# Side-chain swaps in a nanobody against a Lentzea HEAT repeat protein

Target sequence, from a HEAT repeat-containing protein of Lentzea: MHRTEDRIALLRQALRSPDVWQVSAALAYVAEKLEPEHRAALVPDLVELCASPLWASDAREVLERI

Starting nanobody, numbered sequentially along the chain: QVQLVESGGGMVQPGGSLRLSCAASGFTFGITQDSWVRRAPGKGPEWVSDIFGSLGITWYADSVKGRFTISRDNAKNTLYLQMNSLKPEDTALYYCARILDILGDRSEHWGQGTQVTVSS

Modelled complex:
């Protein structure tokens, strides 16, 4: 079991991964599993992903769920 | 509740084609990775192809590149695998899957599988 701050740090790392599996899993976790009150911590990281040609639409969709 | 149902399998001669379908309910394809995985007789699972995110980033195992095409129809919430130039070694039970494995938290949803048999 990870503490919330540790989970946020791991998600942040995964969102920056060159591995599409890690990025996709992190986005899905934020959208579906992470408690709503903790999603705000990842807003800067999701905004940064909006500049990615590969992930912009997904990042924007996750931001809309926050 | 998530449910995945595969269809489109059958018997076919080498060089033939089949199109597999996977109908999903309880969630919508799009944000996560969606996969086709096969299990040949006496072997463990082999990831065949994945499709990731809204732009449909694709990945294929070397053994199927150029012959198989993964696609997704979001309006029908359906995942497809077009299989061309089939070989006997493609014989397997084919599953669609949604697997989320991060932070030590693993969530797996699998269909029942559809059998593909390629033989002379």
């Amino acid at each position: 079991m990870h503490r919330t701050e540790d989970r946020i740090a791991l998600l942040r790392q995964a969102l920056r991964s060159p591995d599409v599996w890690q990025v996709s899993a992190a986005l899905a976790y934020v959208a579906e599993k992470l408690e709503p009150e903790h999603r705000a911590a990842l807003v800067p990281d999701l905004v940064e992903l909006c500049a990615s040609p590969l992930w912009a639409s997904d990042a924007r969709e996750v931001l809309e769920r926050i | 509740q998530v449910q995945l149902v595969e269809s489109g399998g059958g018997m076919v001669q080498p060089g033939g084609s089949l199109r597999l379908s996977c109908a999903a309910s309880g969630f919508t394809f799009g944000i996560t990775q969606d996969s086709w995985v096969r299990r040949a007789p006496g072997k463990g699972p082999e990831w065949v192809s994945d499709i990731f995110g809204s732009l449909g980033i694709t990945w294929y195992a070397d053994s199927v590149k150029g012959r198989f095409t993964i696609s997704r129809d979001n309006a029908k919430n359906t995942l497809y695998l077009q299989m061309n130039s089939l070989k006997p070694e493609d014989t397997a039970l084919y599953y669609c899957a949604r697997i989320l494995d991060i932070l030590g938290d693993r969530s797996e949803h699998w269909g029942q599988g559809t059998q593909v048999t390629v033989s002379s």

All structures and binding outcomes here are computed predictions, not measurements.

## Arginine in place of Ile31

Ile31, in the binder's CDR1 loop, rests against the target's Glu61. What happens with a positively charged arginine here?

The swap is predicted to be deleterious, so the starting design remains the baseline. No reliable binding pose emerges. Despite the nearby negative charge, the site may suit a compact nonpolar side chain better.

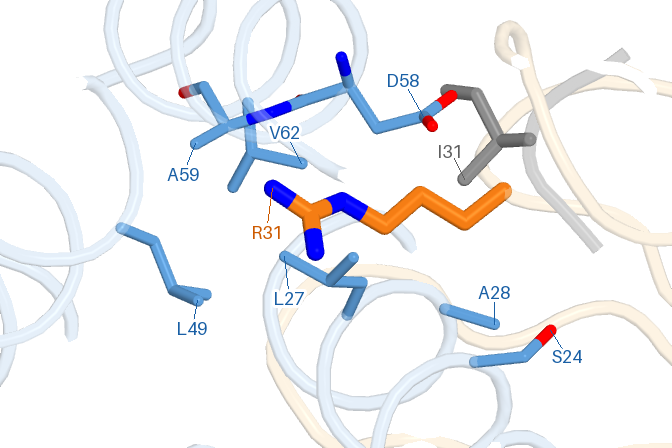
Arginine (orange) in place of Ile31 (gray), overlaid on the earlier pose, with target residues including Ala28, Asp58 and Val62 in blue. These views use one predicted model apiece and draw its polar contacts as dashes; the text follows the consensus of the predictions, so the two can differ.

## Isoleucine in place of Phe52

The binder's Phe52, in CDR2, lies against the target's Val20 and Trp21. How does isoleucine compare with the aromatic ring?

It comes out behind in the prediction and is dropped. The binder's placement becomes uncertain, suggesting that hydrophobic character alone is not enough here.

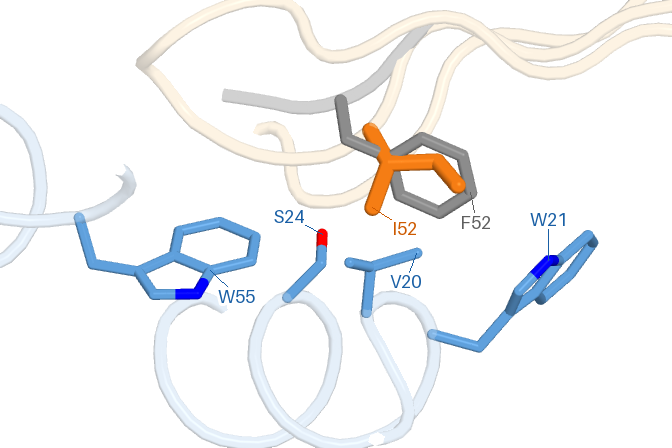
Isoleucine in place of Phe52, overlaid on the earlier pose near target Val20 and Trp21.

## Leucine in place of Gln33 and Phe52, tyrosine in place of Ile102

The binder's Gln33 and Phe52 both touch target Trp21, while Ile102 in CDR3 meets target Ala25, Ala26 and Tyr29. What do two leucines and a tyrosine do?

The modelled interaction gets weaker, and the baseline stands. With three swaps and no dependable structure, the loss of a polar amide cannot be separated from the changes in shape.

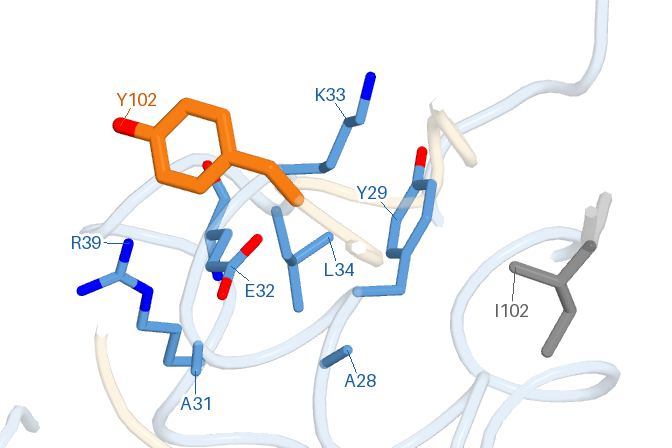
Tyrosine in place of Ile102, overlaid on the earlier pose near target Tyr29, Glu32 and Lys33.

## Valine in place of Phe52

How does the binder fare when the ring touching target Val20 and Trp21 gives way to a small, branched valine?

This design is favored by the calculation and becomes the baseline. Val52 keeps the Trp21 contact but loses Val20. Elsewhere, binder Trp59 now meets target Trp21, and binder Asp105 eases away from target Tyr29. Since isoleucine, only one carbon larger, came out behind, the benefit may depend on a close size match that lets neighboring side chains settle around Trp21.

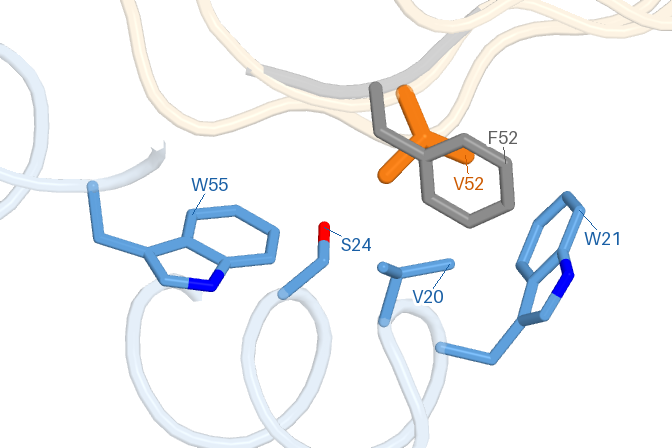
Valine in place of Phe52, beside target Val20, Trp21, Ser24 and Trp55.

## Valine in place of Thr28

Thr28 in the binder's CDR1 hydrogen-bonds to target Arg65. Valine has a similar shape but no hydroxyl; does that matter?

The swap is predicted to be roughly neutral, and threonine stays. Val28 touches target Ala31, Glu32 and Arg65 and makes a backbone hydrogen bond to Glu32. These contacts plausibly offset the lost bond.

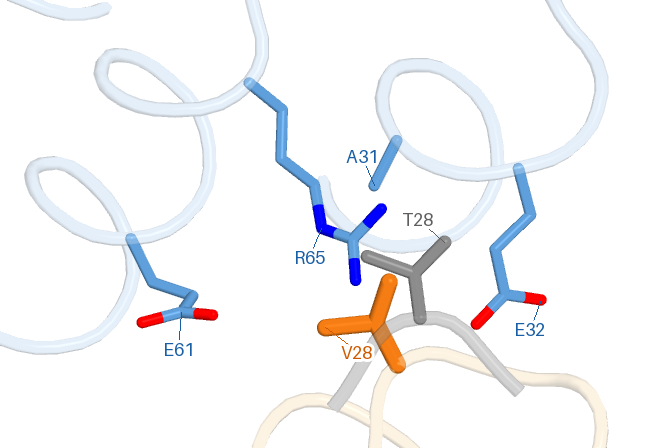
Valine in place of Thr28, near target Ala31, Glu32 and Arg65.

## Tryptophan in place of Ile102

The binder's Ile102 sits on a target helix at Ala25, Ala26 and Tyr29. What follows from putting tryptophan there?

The design comes out far behind in the prediction and is set aside. Its pose is unreliable, but a rigid double ring may be too bulky where CDR3 approaches the two small alanines.

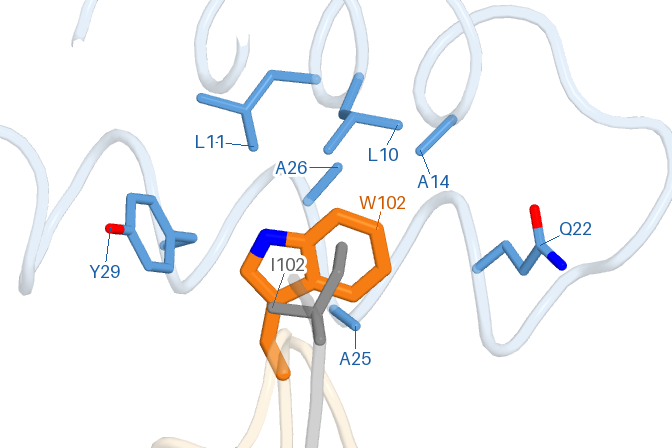
Tryptophan in place of Ile102, with target residues including Ala25, Ala26 and Tyr29.

## Glycine in place of Gln33, isoleucine in place of Val52, serine in place of Ile102

In the baseline, binder Gln33 touches target Trp21 and Ala25 and hydrogen-bonds to Ser24 and the Trp21 backbone. Binder Val52 also meets Trp21, and Ile102 covers the target's Ala25, Ala26 and Tyr29. How do these swaps fare together?

They are strongly disfavored by the calculation, and none is kept. No clear binding arrangement results. Glycine removes the amide and serine gives up nonpolar surface, while isoleucine at 52 was already deleterious in the starting design; any of them could contribute.

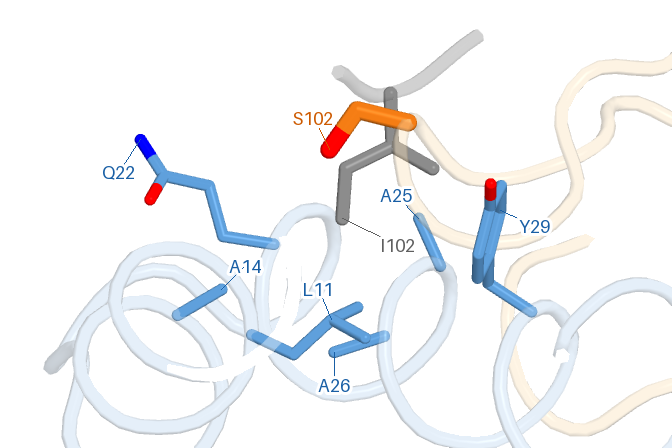
Serine in place of Ile102, overlaid on the earlier pose near target Ala25, Ala26 and Tyr29.

## Glutamate in place of Thr28, valine in place of Arg98, phenylalanine in place of Leu103

Binder Thr28 bonds to target Arg65. In CDR3, Arg98 forms a salt bridge with target Glu32, and Leu103 nestles among target Arg7, Leu10, Leu11 and Tyr29. What happens when all three change?

The result is expected to be a much weaker binder, leaving the baseline unchanged. Its contacts cannot be trusted. Losing the salt bridge or crowding the leucine's site could be responsible, but neither is tested alone.

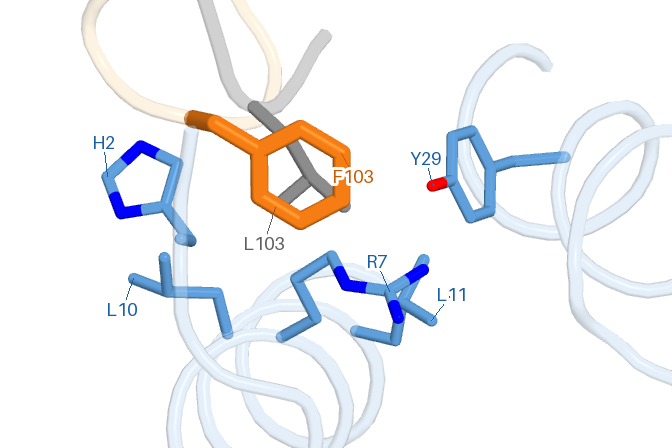
Phenylalanine in place of Leu103, near target Arg7, Leu10, Leu11 and Tyr29.

## Threonine in place of Asp105

Asp105 in the binder's CDR3 only grazes target Tyr29 and Lys33. What does an uncharged threonine do here?

The modelled interaction gets much weaker, so aspartate stays. There is no settled pose to inspect. Asp105 formed a salt bridge with Lys33 in the starting design, so its charge may matter more than its light contact suggests.

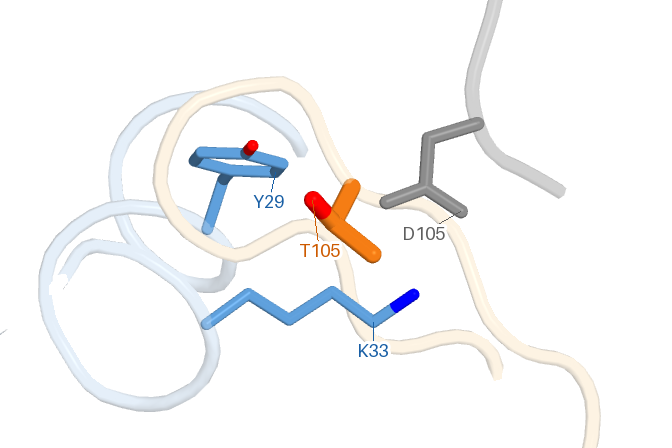
Threonine in place of Asp105, overlaid on the earlier pose beside target Tyr29 and Lys33.

## Glutamine in place of Leu103

The binder's Leu103 lies among target Arg7, Leu10, Leu11 and Tyr29. How does a polar side chain of similar size compare?

Glutamine is predicted to be strongly deleterious and is not retained. The binder can no longer be placed reliably. An amide is probably a poor partner for the target's leucines, which cannot replace its hydrogen bonds to water.

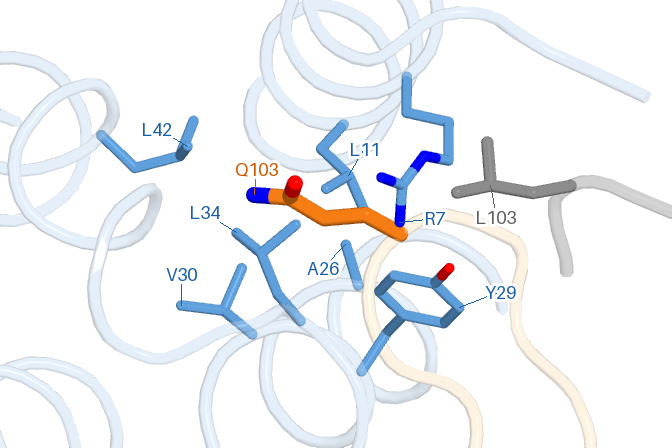
Glutamine in place of Leu103, overlaid on the earlier pose near target Arg7, Leu11 and Tyr29.

## Asparagine in place of Thr28, tyrosine in place of Ser54, valine in place of Leu103

Binder Ser54, in CDR2, makes backbone and side-chain hydrogen bonds to target Asp58. What if it changes along with binder Thr28, which bonds to target Arg65, and binder Leu103, which meets the target's Leu10 and Leu11 patch?

This design falls far behind in the prediction and is discarded. Its geometry is uncertain. Tyrosine may be too long to reproduce serine's bonding and valine too short to fill the leucine's site, though no swap can be singled out.

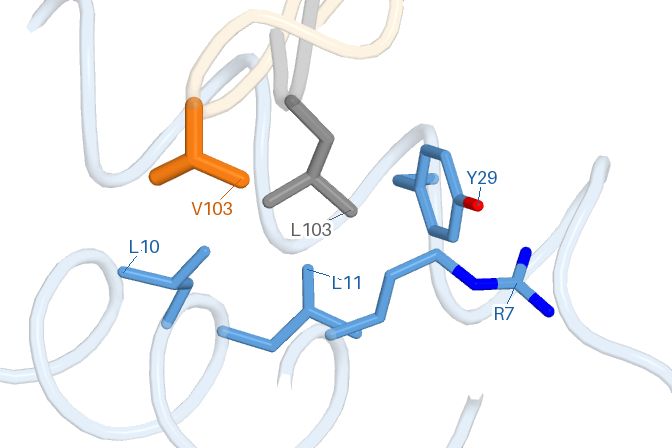
Valine in place of Leu103, near target Arg7, Leu10, Leu11 and Tyr29.

## Valine in place of Gly53

Gly53 in the binder's CDR2 makes only glancing contact with target Trp55 and Asp58. What is the effect of adding a side chain?

Valine is heavily disfavored by the calculation, and glycine remains. No convincing complex forms in the model. The loop may need glycine's backbone freedom, or may lack room for a branched side chain.

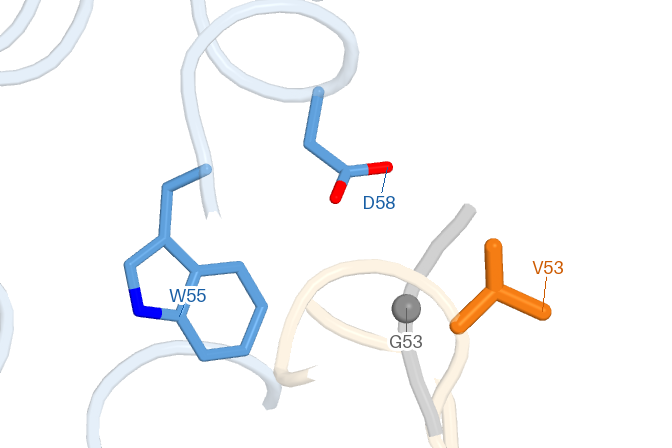
Valine in place of Gly53, overlaid on the earlier pose beside target Trp55 and Asp58.

## Proline in place of Ser54, phenylalanine in place of Leu55, leucine in place of Ile57

In CDR2, Ser54 bonds to target Asp58, Leu55 touches target Leu54, and Ile57 meets target Val20 and Leu54. How does the altered loop perform?

It is expected to make a far weaker binder, so the baseline holds. The pose is unresolved. Proline has neither serine's hydroxyl nor a backbone NH, which could cost the Asp58 bonds, but the other swaps may also contribute.

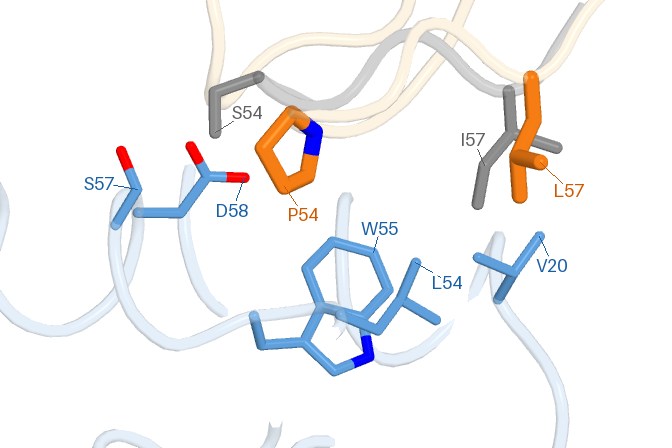
Proline in place of Ser54 and leucine in place of Ile57, near target Val20, Leu54 and Asp58.

## Proline in place of Phe27

The binder's Phe27, in CDR1, just brushes target Glu32. What does proline change?

The modelled interaction becomes much weaker, and the swap is dropped. No trustworthy pose remains, and so slight a contact does not explain the loss. Phenylalanine here often supports the fold of CDR1, which proline might disturb.

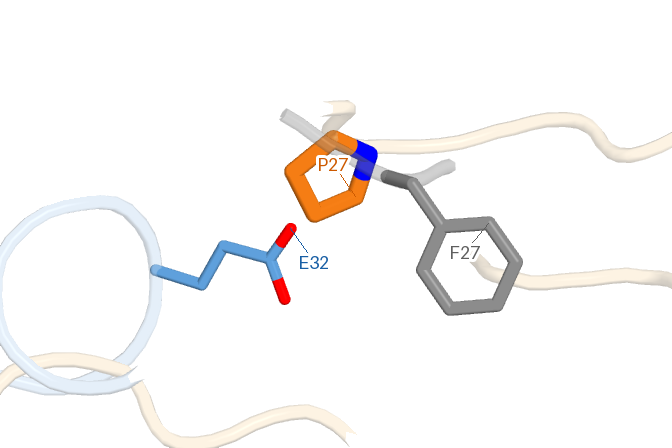
Proline in place of Phe27, overlaid on the earlier pose beside target Glu32.

## Serine in place of Gly30, phenylalanine in place of Thr32, isoleucine in place of Leu100

In CDR1, Gly30 skims target Asp58 and Thr32 skims target Ser24. In CDR3, Leu100 rests on target Ala25, Ala28 and Lys33. What comes of swapping all three?

The combination is predicted to be beneficial and becomes the baseline. Phe32 lies against target Glu32, Ile100 meets target Ala28, Tyr29, Glu32 and Lys33, and Ser30 lightly touches target Glu61. Binder Phe29 gains contact with target Ala31 and Glu32, including a backbone hydrogen bond to the latter. Meanwhile, binder Ile31 loses target Ala28, and binder Arg98 loses its salt bridge. Broader coverage of this helix may outweigh those losses, though no single swap can take the credit.

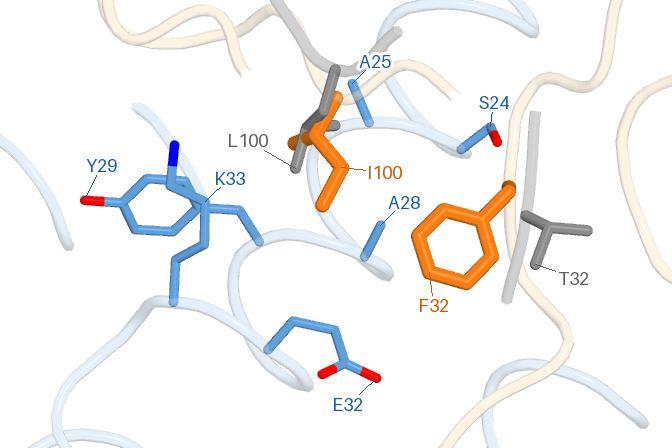
Isoleucine in place of Leu100 and phenylalanine in place of Thr32, near target Ala28, Tyr29, Glu32 and Lys33.

## Phenylalanine in place of Ile102

Binder Ile102 still contacts target Ala25, Ala26 and Tyr29. How does a single aromatic ring fare there?

It comes out behind in the prediction, so isoleucine stays. Phe102 keeps those contacts and adds target Leu10, Leu11 and Ala14, while binder Asp105 gains contact with target Lys33. However, binder Leu103 loses target Leu11 and Tyr29, and binder Ile100 also loses Tyr29. The ring appears to gain ground at its neighbors' expense, consistent with the greater penalty for tryptophan.

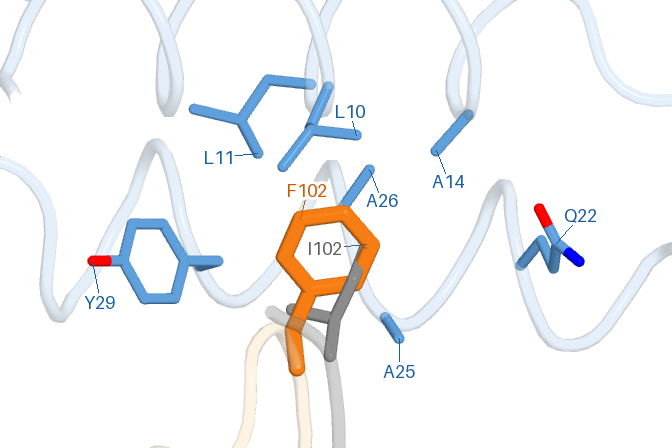
Phenylalanine in place of Ile102, near target Leu10, Leu11, Ala14 and Tyr29.

## Methionine in place of Asp34

Asp34 in the binder's CDR1 has no lasting contact with the target. What happens when nonpolar methionine replaces it?

The modelled interaction gets much stronger, making this the baseline. Met34 makes no steady target contact either. Elsewhere, binder Thr28 gains contact with target Glu61, binder Asp50 hydrogen-bonds to target Trp21, and binder Val52 reaches target Val20, while binder Phe29 gives up its recent contacts. The effect seems indirect: this position usually faces a nanobody's core, where methionine could support the loops better than a buried charge.

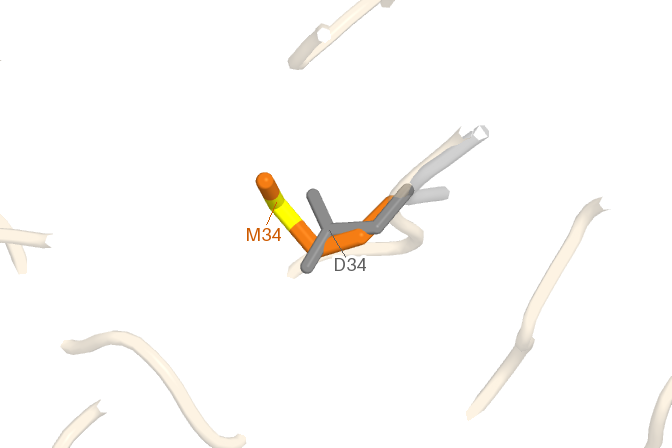
Methionine in place of Asp34, with no target residue close enough to be drawn.

## The resulting design and the target's preferences

The best design carries serine in place of Gly30, phenylalanine in place of Thr32, methionine in place of Asp34, valine in place of Phe52 and isoleucine in place of Leu100. It is expected to be a far stronger binder than the start.

Its sequence: QVQLVESGGGMVQPGGSLRLSCAASGFTFSIFQMSWVRRAPGKGPEWVSDIVGSLGITWYADSVKGRFTISRDNAKNTLYLQMNSLKPEDTALYYCARIIDILGDRSEHWGQGTQVTVSS

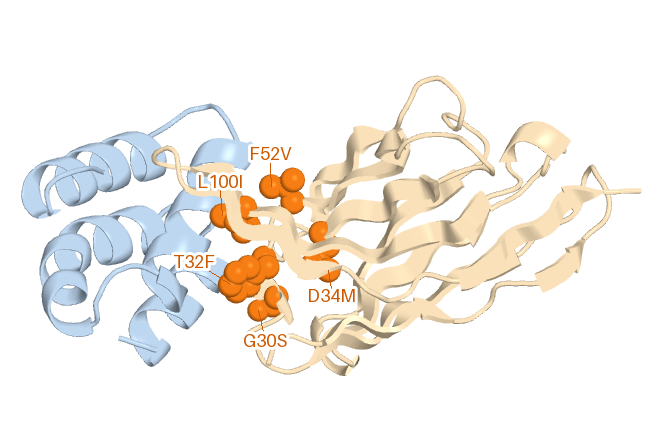
The final complex, with the target pale blue, the binder pale orange and side chains that differ from the start as orange spheres.

In CDR3, the predictions favor medium-sized aliphatic side chains: Ile100 on target Ala25 and Ala28, Ile102 on target Ala25, Ala26 and Tyr29, and Leu103 on the patch around target Leu10 and Leu11. Complementary charges flank them in the final model, where binder Arg98 again pairs with target Glu32 and binder Asp105 with target Lys33.

In CDR2, they favor a small valine at 52, which joins binder Asp50 and Trp59 around target Trp21, and glycine at 53. Binder Ser54 supplies hydrogen bonds to target Asp58, while the nonpolar Leu55 and Ile57 cover target Leu54.

In CDR1, the favored design sets Ile31 against target Asp58, Glu61 and Val62, and Phe32 against target Ala28 and Glu32, with methionine at 34 away from the interface. Binder Thr28 bonds to target Arg65, although valine does about as well.

The predictions argue against aromatic bulk at binder position 102, glutamine at 103, arginine at 31 and isoleucine at 52. They also disfavor proline at 27, valine at 53 and threonine at 105, so a residue with little target contact should not be assumed free to change.